Engineer: Which surface of the target does this nanobody cover? The target is a bacterial ABM domain-containing protein.

Target sequence: MSVCRITTLTMKSKKGADDMVQNYVSTAASKFPEAEQLLQIRADDTTVIAISLYEDYAAMERADAQRNQSIDTNNDIESVDKKVGTVELNHS

Starting nanobody: QVQLVESGGGLVQPGGSLRLSCAASGFDFDKYGMNWVRQPPGKGLEWVSGIYAMVGLTVYADSVEGRFTIIRDNDKKMVYLQMTSLKTEDTAVYYCAKDKDEGTVSRYGWQWHEGQGTQVTVSS

The predicted pose of the binder on its target:
């Protein structure tokens, strides 16, 4: 059963958001090999949204454990909101 | 209603061991990471350890790694903290905390509920 995680990051500054997007774009595909799809969305100067799809819940938790090592040490993050859901439609 | 009830605290000498328990009810326990947080005397809350819901991966604060072990039992809806090699700086009220969001363990995931906690005192 496919699972989607949506993470909304509010950054303390535009520079913090710029740096996070640049690092994610350059590293995410290799860091999260179990993700079926990775999207990163710049919603505004300080808001970054990451959307990721996984084959199942266990794959999502393994990816979360890898990601939290870097997020927990990032002082430029103001807030994090995470939502998880089952994928009811995947059309491409 | 989410309910988290901590127990197992007490007075122990430095170098001693203690096991804390947390009974959880009122939510889908199998979907949420669980954490231990503590409040030393006169200080704010400090995250201690977390454990993932399904894959059982554990994470620890640097100050307790190698000394504390977090364990969960999804059938009994219980979380434990096995503490060894206790030090005086481990003296605190310990709280069990549910992560705010499914499928994660974060240093901020315990914002939802704090019970009364359980007191651990490490003293000669």
């Amino acid at each position: 059963m496919s699972v989607c995680r949506i993470t909304t990051l509010t950054m303390k500054s535009k520079k913090g958001a710029d740096d996070m997007v640049q690092n994610y774009v350059s590293t995410a595909a290799s860091k999260f090999p179990e993700a079926e799809q990775l999207l990163q969305i710049r919603a505004d100067d300080t808001t970054v949204i990451a959307i990721s799809l996984y084959e199942d819940y266990a794959a999502m938790e393994r990816a979360d454990a890898q990601r939290n090592q870097s997020i927990d040490t990032n002082n430029d993050i103001e807030s994090v909101d995470k939502k998880v859901g089952t994928v009811e439609l995947n059309h491409s | 209603q989410v309910q988290l009830v901590e127990s197992g605290g007490g007075l122990v000498q430095p170098g001693g061991s203690l096991r804390l328990s947390c009974a959880a009810s009122g939510f889908d326990f199998d979907k949420y990471g669980m954490n231990w947080v503590r409040q030393p005397p006169g200080k704010g809350l400090e995250w201690v350890s977390g454990i993932y819901a399904m894959v059982g991966l554990t994470v620890y604060a640097d100050s307790v790694e190698g000394r504390f072990t977090i364990i969960r039992d999804n059938d009994k809806k219980m979380v434990y903290l096995q503490m060894t090699s206790l030090k005086t700086e481990d003296t605190a009220v310990y709280y069990c905390a549910k992560d705010k969001d499914e499928g994660t363990v974060s240093r901020y995931g315990w914002q939802w509920h704090e019970g009364q906690g359980t007191q651990v005192t490490v003293s000669s």

Analyst: It covers a helical stretch, from target Y57 to D72, and the neighboring strand around K82. Numbering is sequential along each chain, not by an antibody scheme. All structures and outcomes here are computed predictions, with no laboratory measurement behind them.

Engineer: What does K31->R + A53->R do to the binder? K31 grazes target Y57, and the A53 backbone hydrogen-bonds to target E61.

Analyst: The pair is expected to reduce affinity greatly, and no reliable binding arrangement emerges. Arginine at 53 may crowd the helix, but neither substitution is tested alone.

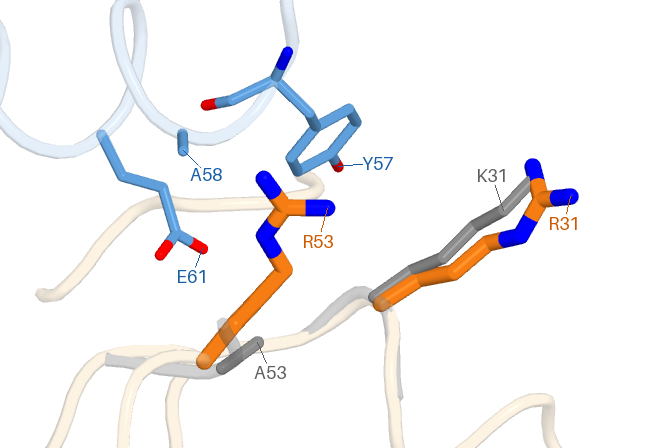
Binder K31->R + A53->R is overlaid on the earlier complex, with old side chains gray, new ones orange, and target Y57, A58 and E61 blue. In every panel, a dashed line is a polar contact in that particular model; the discussion ignores those that don't recur across predictions.

Engineer: And G103->K + S106->G? The G103 backbone bonds to target R5, while S106 brushes target K82.

Analyst: That is computed to be strongly unfavorable, leaving the binder's placement uncertain. Lysine may not fit, or the new glycine may loosen the loop.

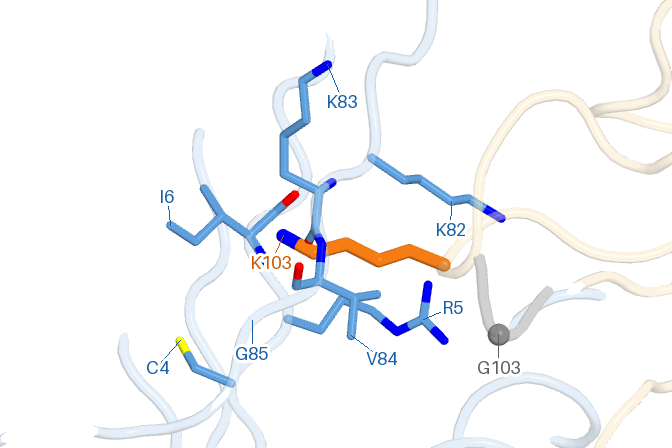
Binder G103->K is overlaid on the earlier complex near target R5, K82 and V84.

Engineer: What about S106->D, changing that same light contact with target K82?

Analyst: It is expected to enhance affinity and is carried forward. D106 has no steady partner, but binder D101 gains a salt bridge to target K82 and packing on V84, and binder E102 settles against target Y57. Hydrogen bonds to target R5 and D64 are lost. The benefit may come indirectly, through loop shape.

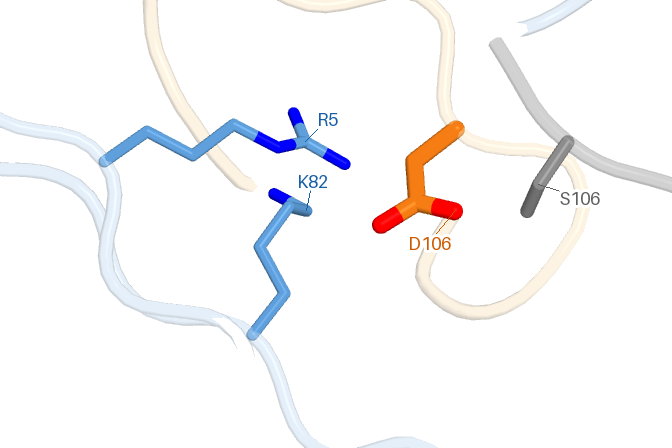
Binder S106->D is shown with target R5 and K82.

Engineer: How does Y52->R + M54->H fare? Y52 lies against target E61, D64 and A65, with hydrogen bonds along the helix. M54 covers target Y57, A58 and E61.

Analyst: Affinity is expected to fall sharply, with no dependable complex. Two more polar side chains may disrupt packing against the helix.

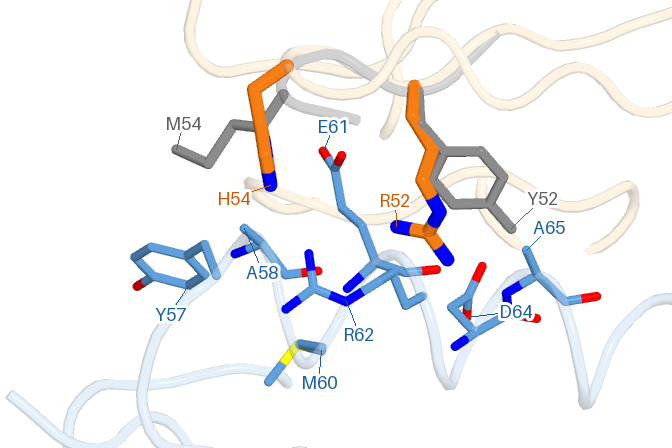
Binder Y52->R + M54->H is overlaid on the earlier complex beside target Y57, E61 and D64.

Engineer: V55 rests on target A58, E61 and R62, and its backbone bonds to E61. What happens with V55->Y?

Analyst: This alone is computed to be very unfavorable, and the binder cannot be placed reliably. The ring is probably too large for valine's space.

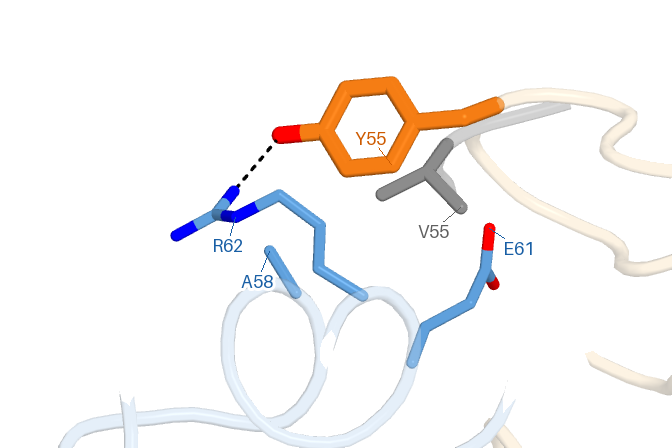
Binder V55->Y is shown with target A58, E61 and R62.

Engineer: What about E102->S + T104->K? E102 packs and hydrogen-bonds with target Y57. T104 contacts target D64 and bonds to K82.

Analyst: Together they are expected to reduce affinity substantially. S102 and K104 retain only packing, on target Y57 and K82 respectively, and binder D101 loses its salt bridge. Repulsion between the lysines may contribute.

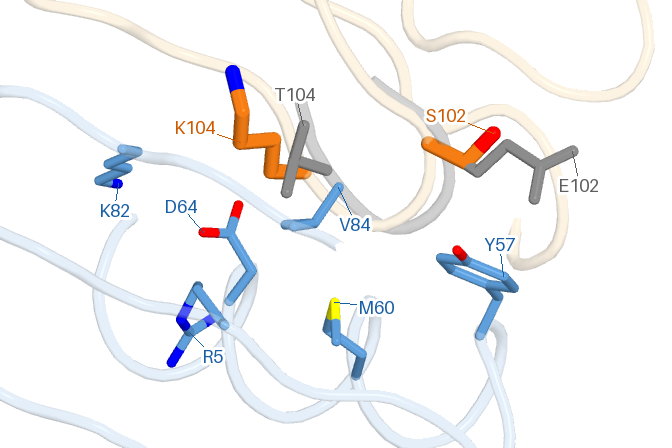
Binder E102->S + T104->K appears beside target Y57, D64 and K82.

Engineer: And G103->D + T104->V? G103 now skims target Y57, M60, E61 and D64, while T104 holds target D64 and K82.

Analyst: The computed effect is highly unfavorable, without a trustworthy structure. Aspartate near an acidic helix could be responsible, as could losing threonine's hydroxyl.

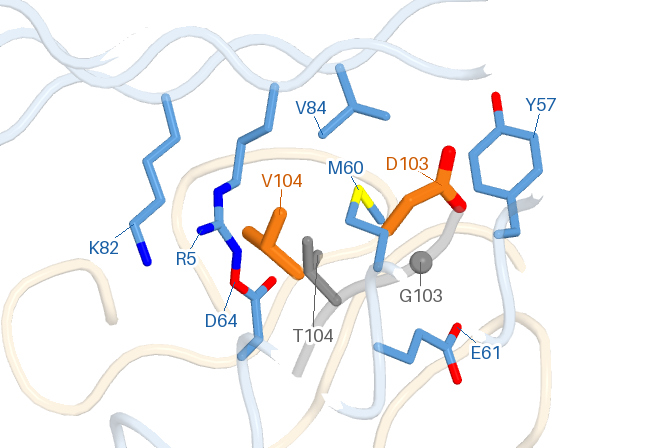
Binder G103->D + T104->V is shown with target E61, D64 and K82.

Engineer: What does G103->K do alone, where glycine lightly meets that helix?

Analyst: It is expected to reduce affinity greatly, and no clear binding mode remains. Even a charge complementary to the helix fares poorly, suggesting that space or glycine's backbone freedom matters more.

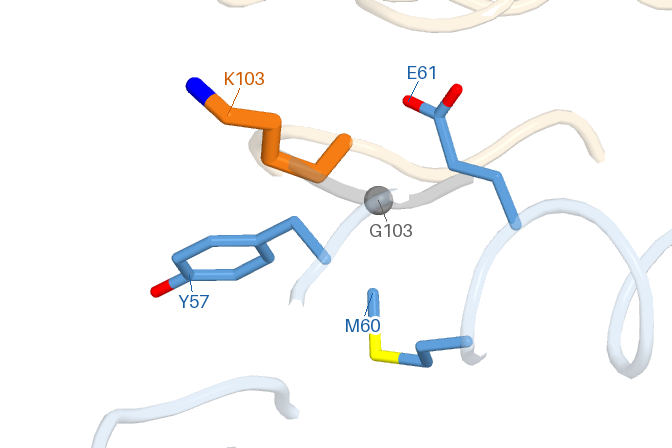
Binder G103->K appears with target Y57, M60 and E61.

Engineer: How about A53->H + M54->Y? Both backbones bond to target E61, and M54 packs against Y57, A58 and E61 there.

Analyst: That is computed to be unfavorable. The new residues keep those contacts, but binder V55 leaves target R62, and binder E102 loses its bond to target Y57. The rings may nudge neighboring residues aside.

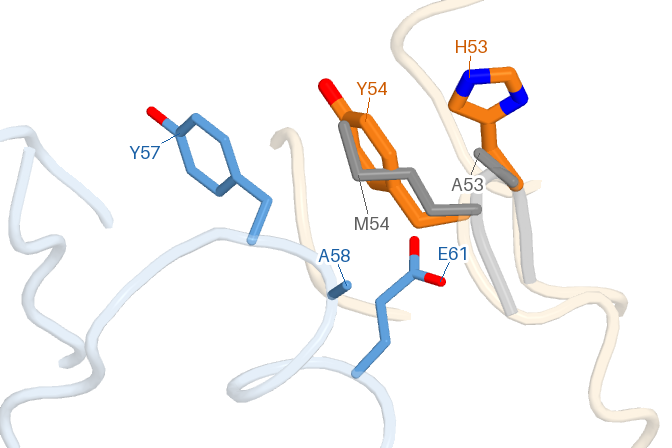
Binder A53->H + M54->Y is shown beside target Y57, A58 and E61.

Engineer: What follows from D101->Y + E102->P? D101 pairs with target K82 and touches V84, while E102 bonds to target Y57.

Analyst: This trial is expected to enhance affinity, so both join D106 in the best design so far. Y101 lies across target K82, K83 and V84, and P102 rests on target Y57, although binder T104 loses its bond to target K82. Broader packing and a stiffer loop may outweigh the lost polar contacts, but their shares cannot be separated.

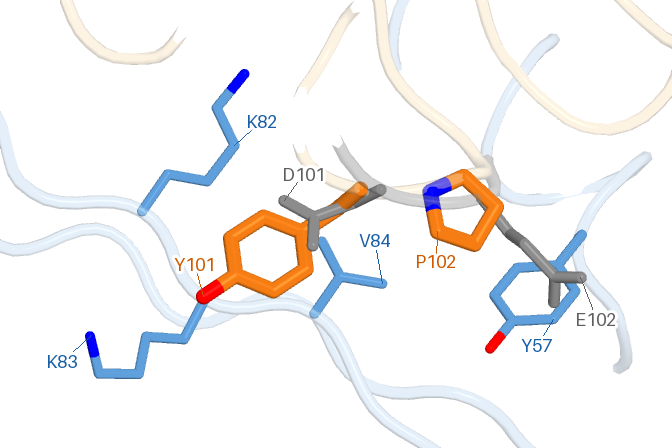
Binder D101->Y + E102->P is shown with target Y57, K82, K83 and V84.

Engineer: And Y52->D + P102->L? Y52 covers target E61, D64 and A65 and bonds to N68, among others. P102 contacts target Y57.

Analyst: A large reduction in affinity is expected, with no credible complex. The acidic helix may repel aspartate, and leucine may relax the loop.

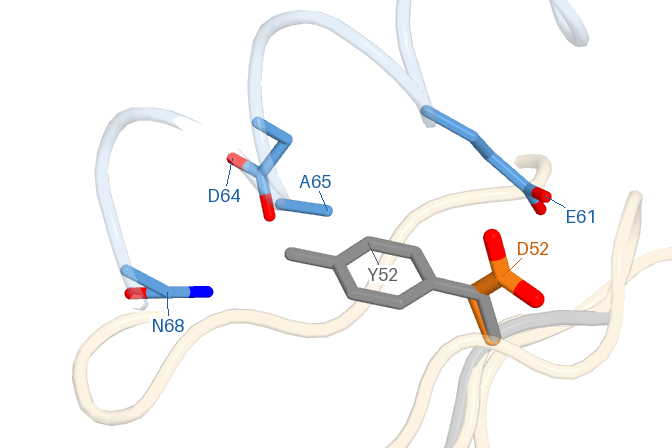
Binder Y52->D is overlaid on the earlier complex near target E61, D64, A65 and N68.

Engineer: D106 grazes target K82, and W110 leans on target S79 and V80. What about D106->P + W110->Y?

Analyst: It is computed to be strongly unfavorable, and the contacts become too uncertain to read. Proline might distort the loop, while tyrosine offers less packing surface.

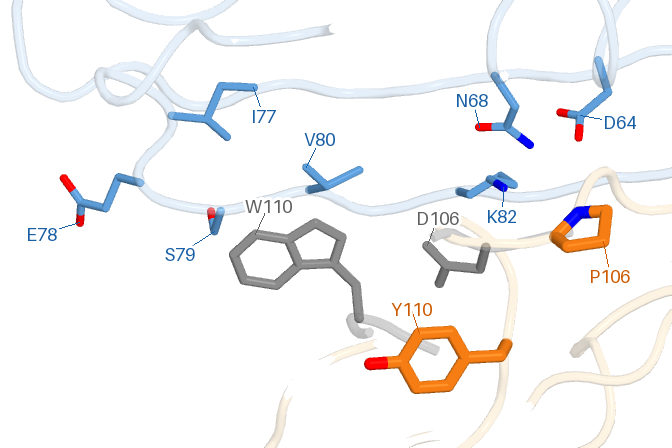
Binder D106->P + W110->Y is overlaid on the earlier complex near target S79, V80 and K82.

Engineer: How does V105->F + W110->N compare? The V105 backbone bonds to target D64 and N68, and W110 has that strand contact.

Analyst: The pair is expected to reduce affinity. The F105 backbone bonds to target D64 and K82, while N110 finds no lasting partner. Binder T104 and R107 gain polar contacts, which perhaps cannot offset the lost packing, including tryptophan's.

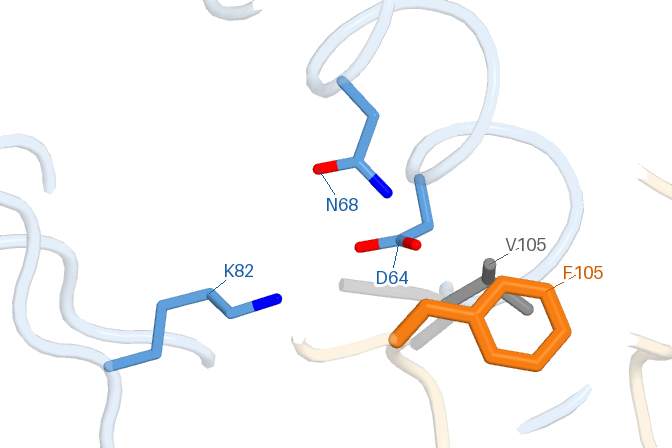
Binder V105->F is shown with target D64, N68 and K82.

Engineer: What about Y101->H + Q111->E? Y101 spans target K82 to V84, and Q111 touches target K82 and bonds to its backbone.

Analyst: The result is computed to be unfavorable. H101 bonds to the target K82 backbone but no longer covers K83. E111 loses glutamine's contacts and sits near target D81, so repulsion plausibly contributes.

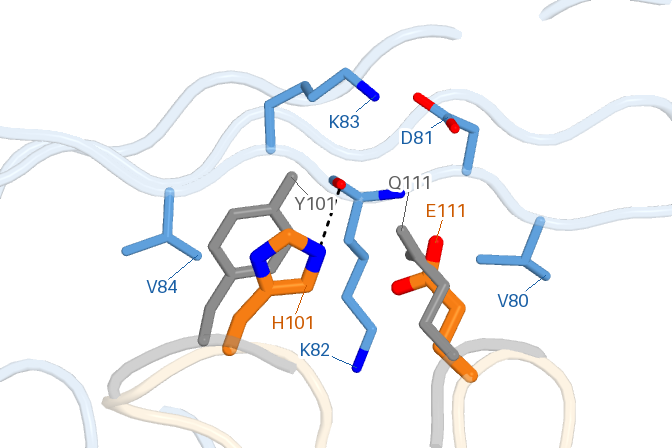
Binder Y101->H + Q111->E appears beside target D81, K82, K83 and V84.

Engineer: And Y52->G + Y108->H? Y52 packs and hydrogen-bonds along target E61 to N68, while Y108 just reaches target D72.

Analyst: This is computed to be favorable, and both are kept. G52 hardly meets target E61, but the binder G56 and L57 backbones now bond to it, and L57 packs against it. H108 contacts target V80, while some packing on target A58 and D64 is lost. Removing the ring may let the loop settle closer, though histidine could also contribute.

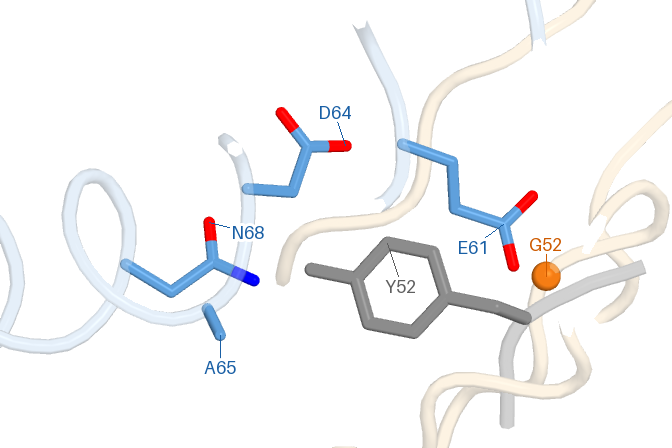
Binder Y52->G is shown with target E61, D64, A65 and N68.

Engineer: What does G52->S + G103->D do? G52 brushes target E61, and G103 now shares a backbone-to-backbone hydrogen bond with it.

Analyst: It is expected to reduce affinity sharply, with no reliable placement. Added side chains may obstruct the close backbone approach.

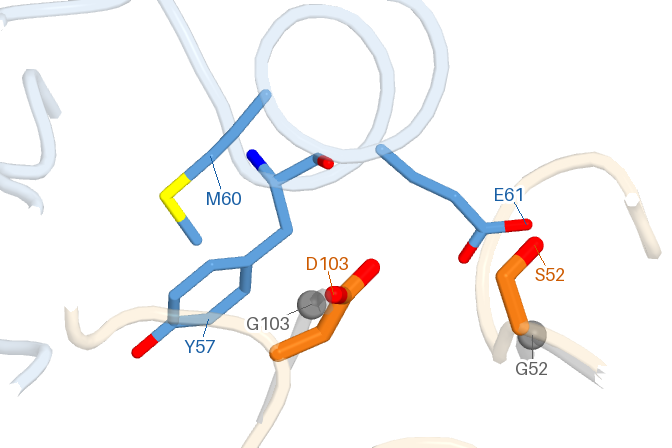
Binder G52->S + G103->D is overlaid on the earlier complex near target Y57, M60 and E61.

Engineer: And G52->N + G103->R, replacing the same glycines beside target E61?

Analyst: That is computed to be very unfavorable, again without a convincing complex. Crowding at 103 would fit every substitution tried there, so the effect at 52 remains unclear.

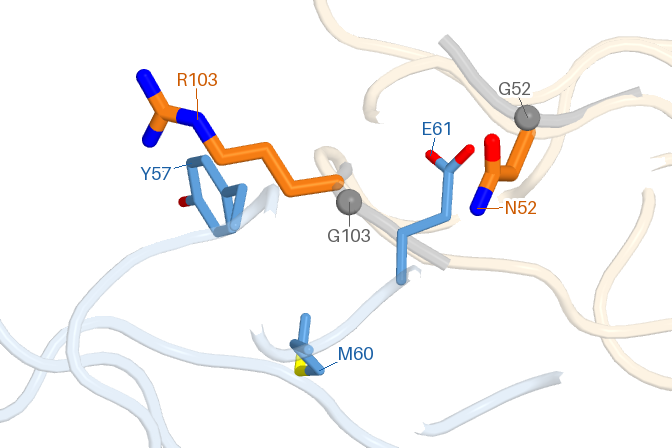
Binder G52->N + G103->R is overlaid on the earlier complex near target Y57, M60 and E61.

Engineer: Which design ranks highest overall?

Analyst: The one carrying Y52->G + D101->Y + E102->P + S106->D + Y108->H. Together these are expected to enhance affinity greatly over the start, and the interface is confidently predicted.

Its sequence: QVQLVESGGGLVQPGGSLRLSCAASGFDFDKYGMNWVRQPPGKGLEWVSGIGAMVGLTVYADSVEGRFTIIRDNDKKMVYLQMTSLKTEDTAVYYCAKDKYPGTVDRHGWQWHEGQGTQVTVSS

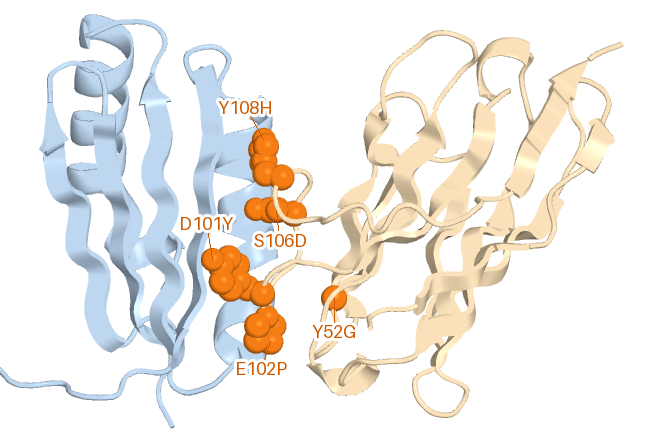
The whole complex shows the target in pale blue and the binder in pale orange, with side chains that differ from the start as orange spheres.

Engineer: So what does this target want from a binder?

Analyst: The predictions favor a close backbone fit around target E61, which bonds to binder residues 53 through 57 and G103. That fit goes with glycine at binder 52 and 103, a small A53, and nonpolar packing on the helix from M54, V55, L57 and P102.

Along the strand they favor rings, with binder Y101 over target K82 to V84 and binder H108 on target V80. Polar contacts complete the interface. Binder T104 bonds to target D64 and K82, and the binder V105 backbone to target D64 and N68. In this design, salt bridges join binder D99 to target K82, binder D106 to target R67 and K82, and binder R107 to target D72.

The clearest things to avoid in the binder are tyrosine at 55 and lysine at 103, each tested alone. Paired substitutions also argue, less directly, against bulk at 53, charge at 52, replacing W110, and placing like charges beside target D81 or K82.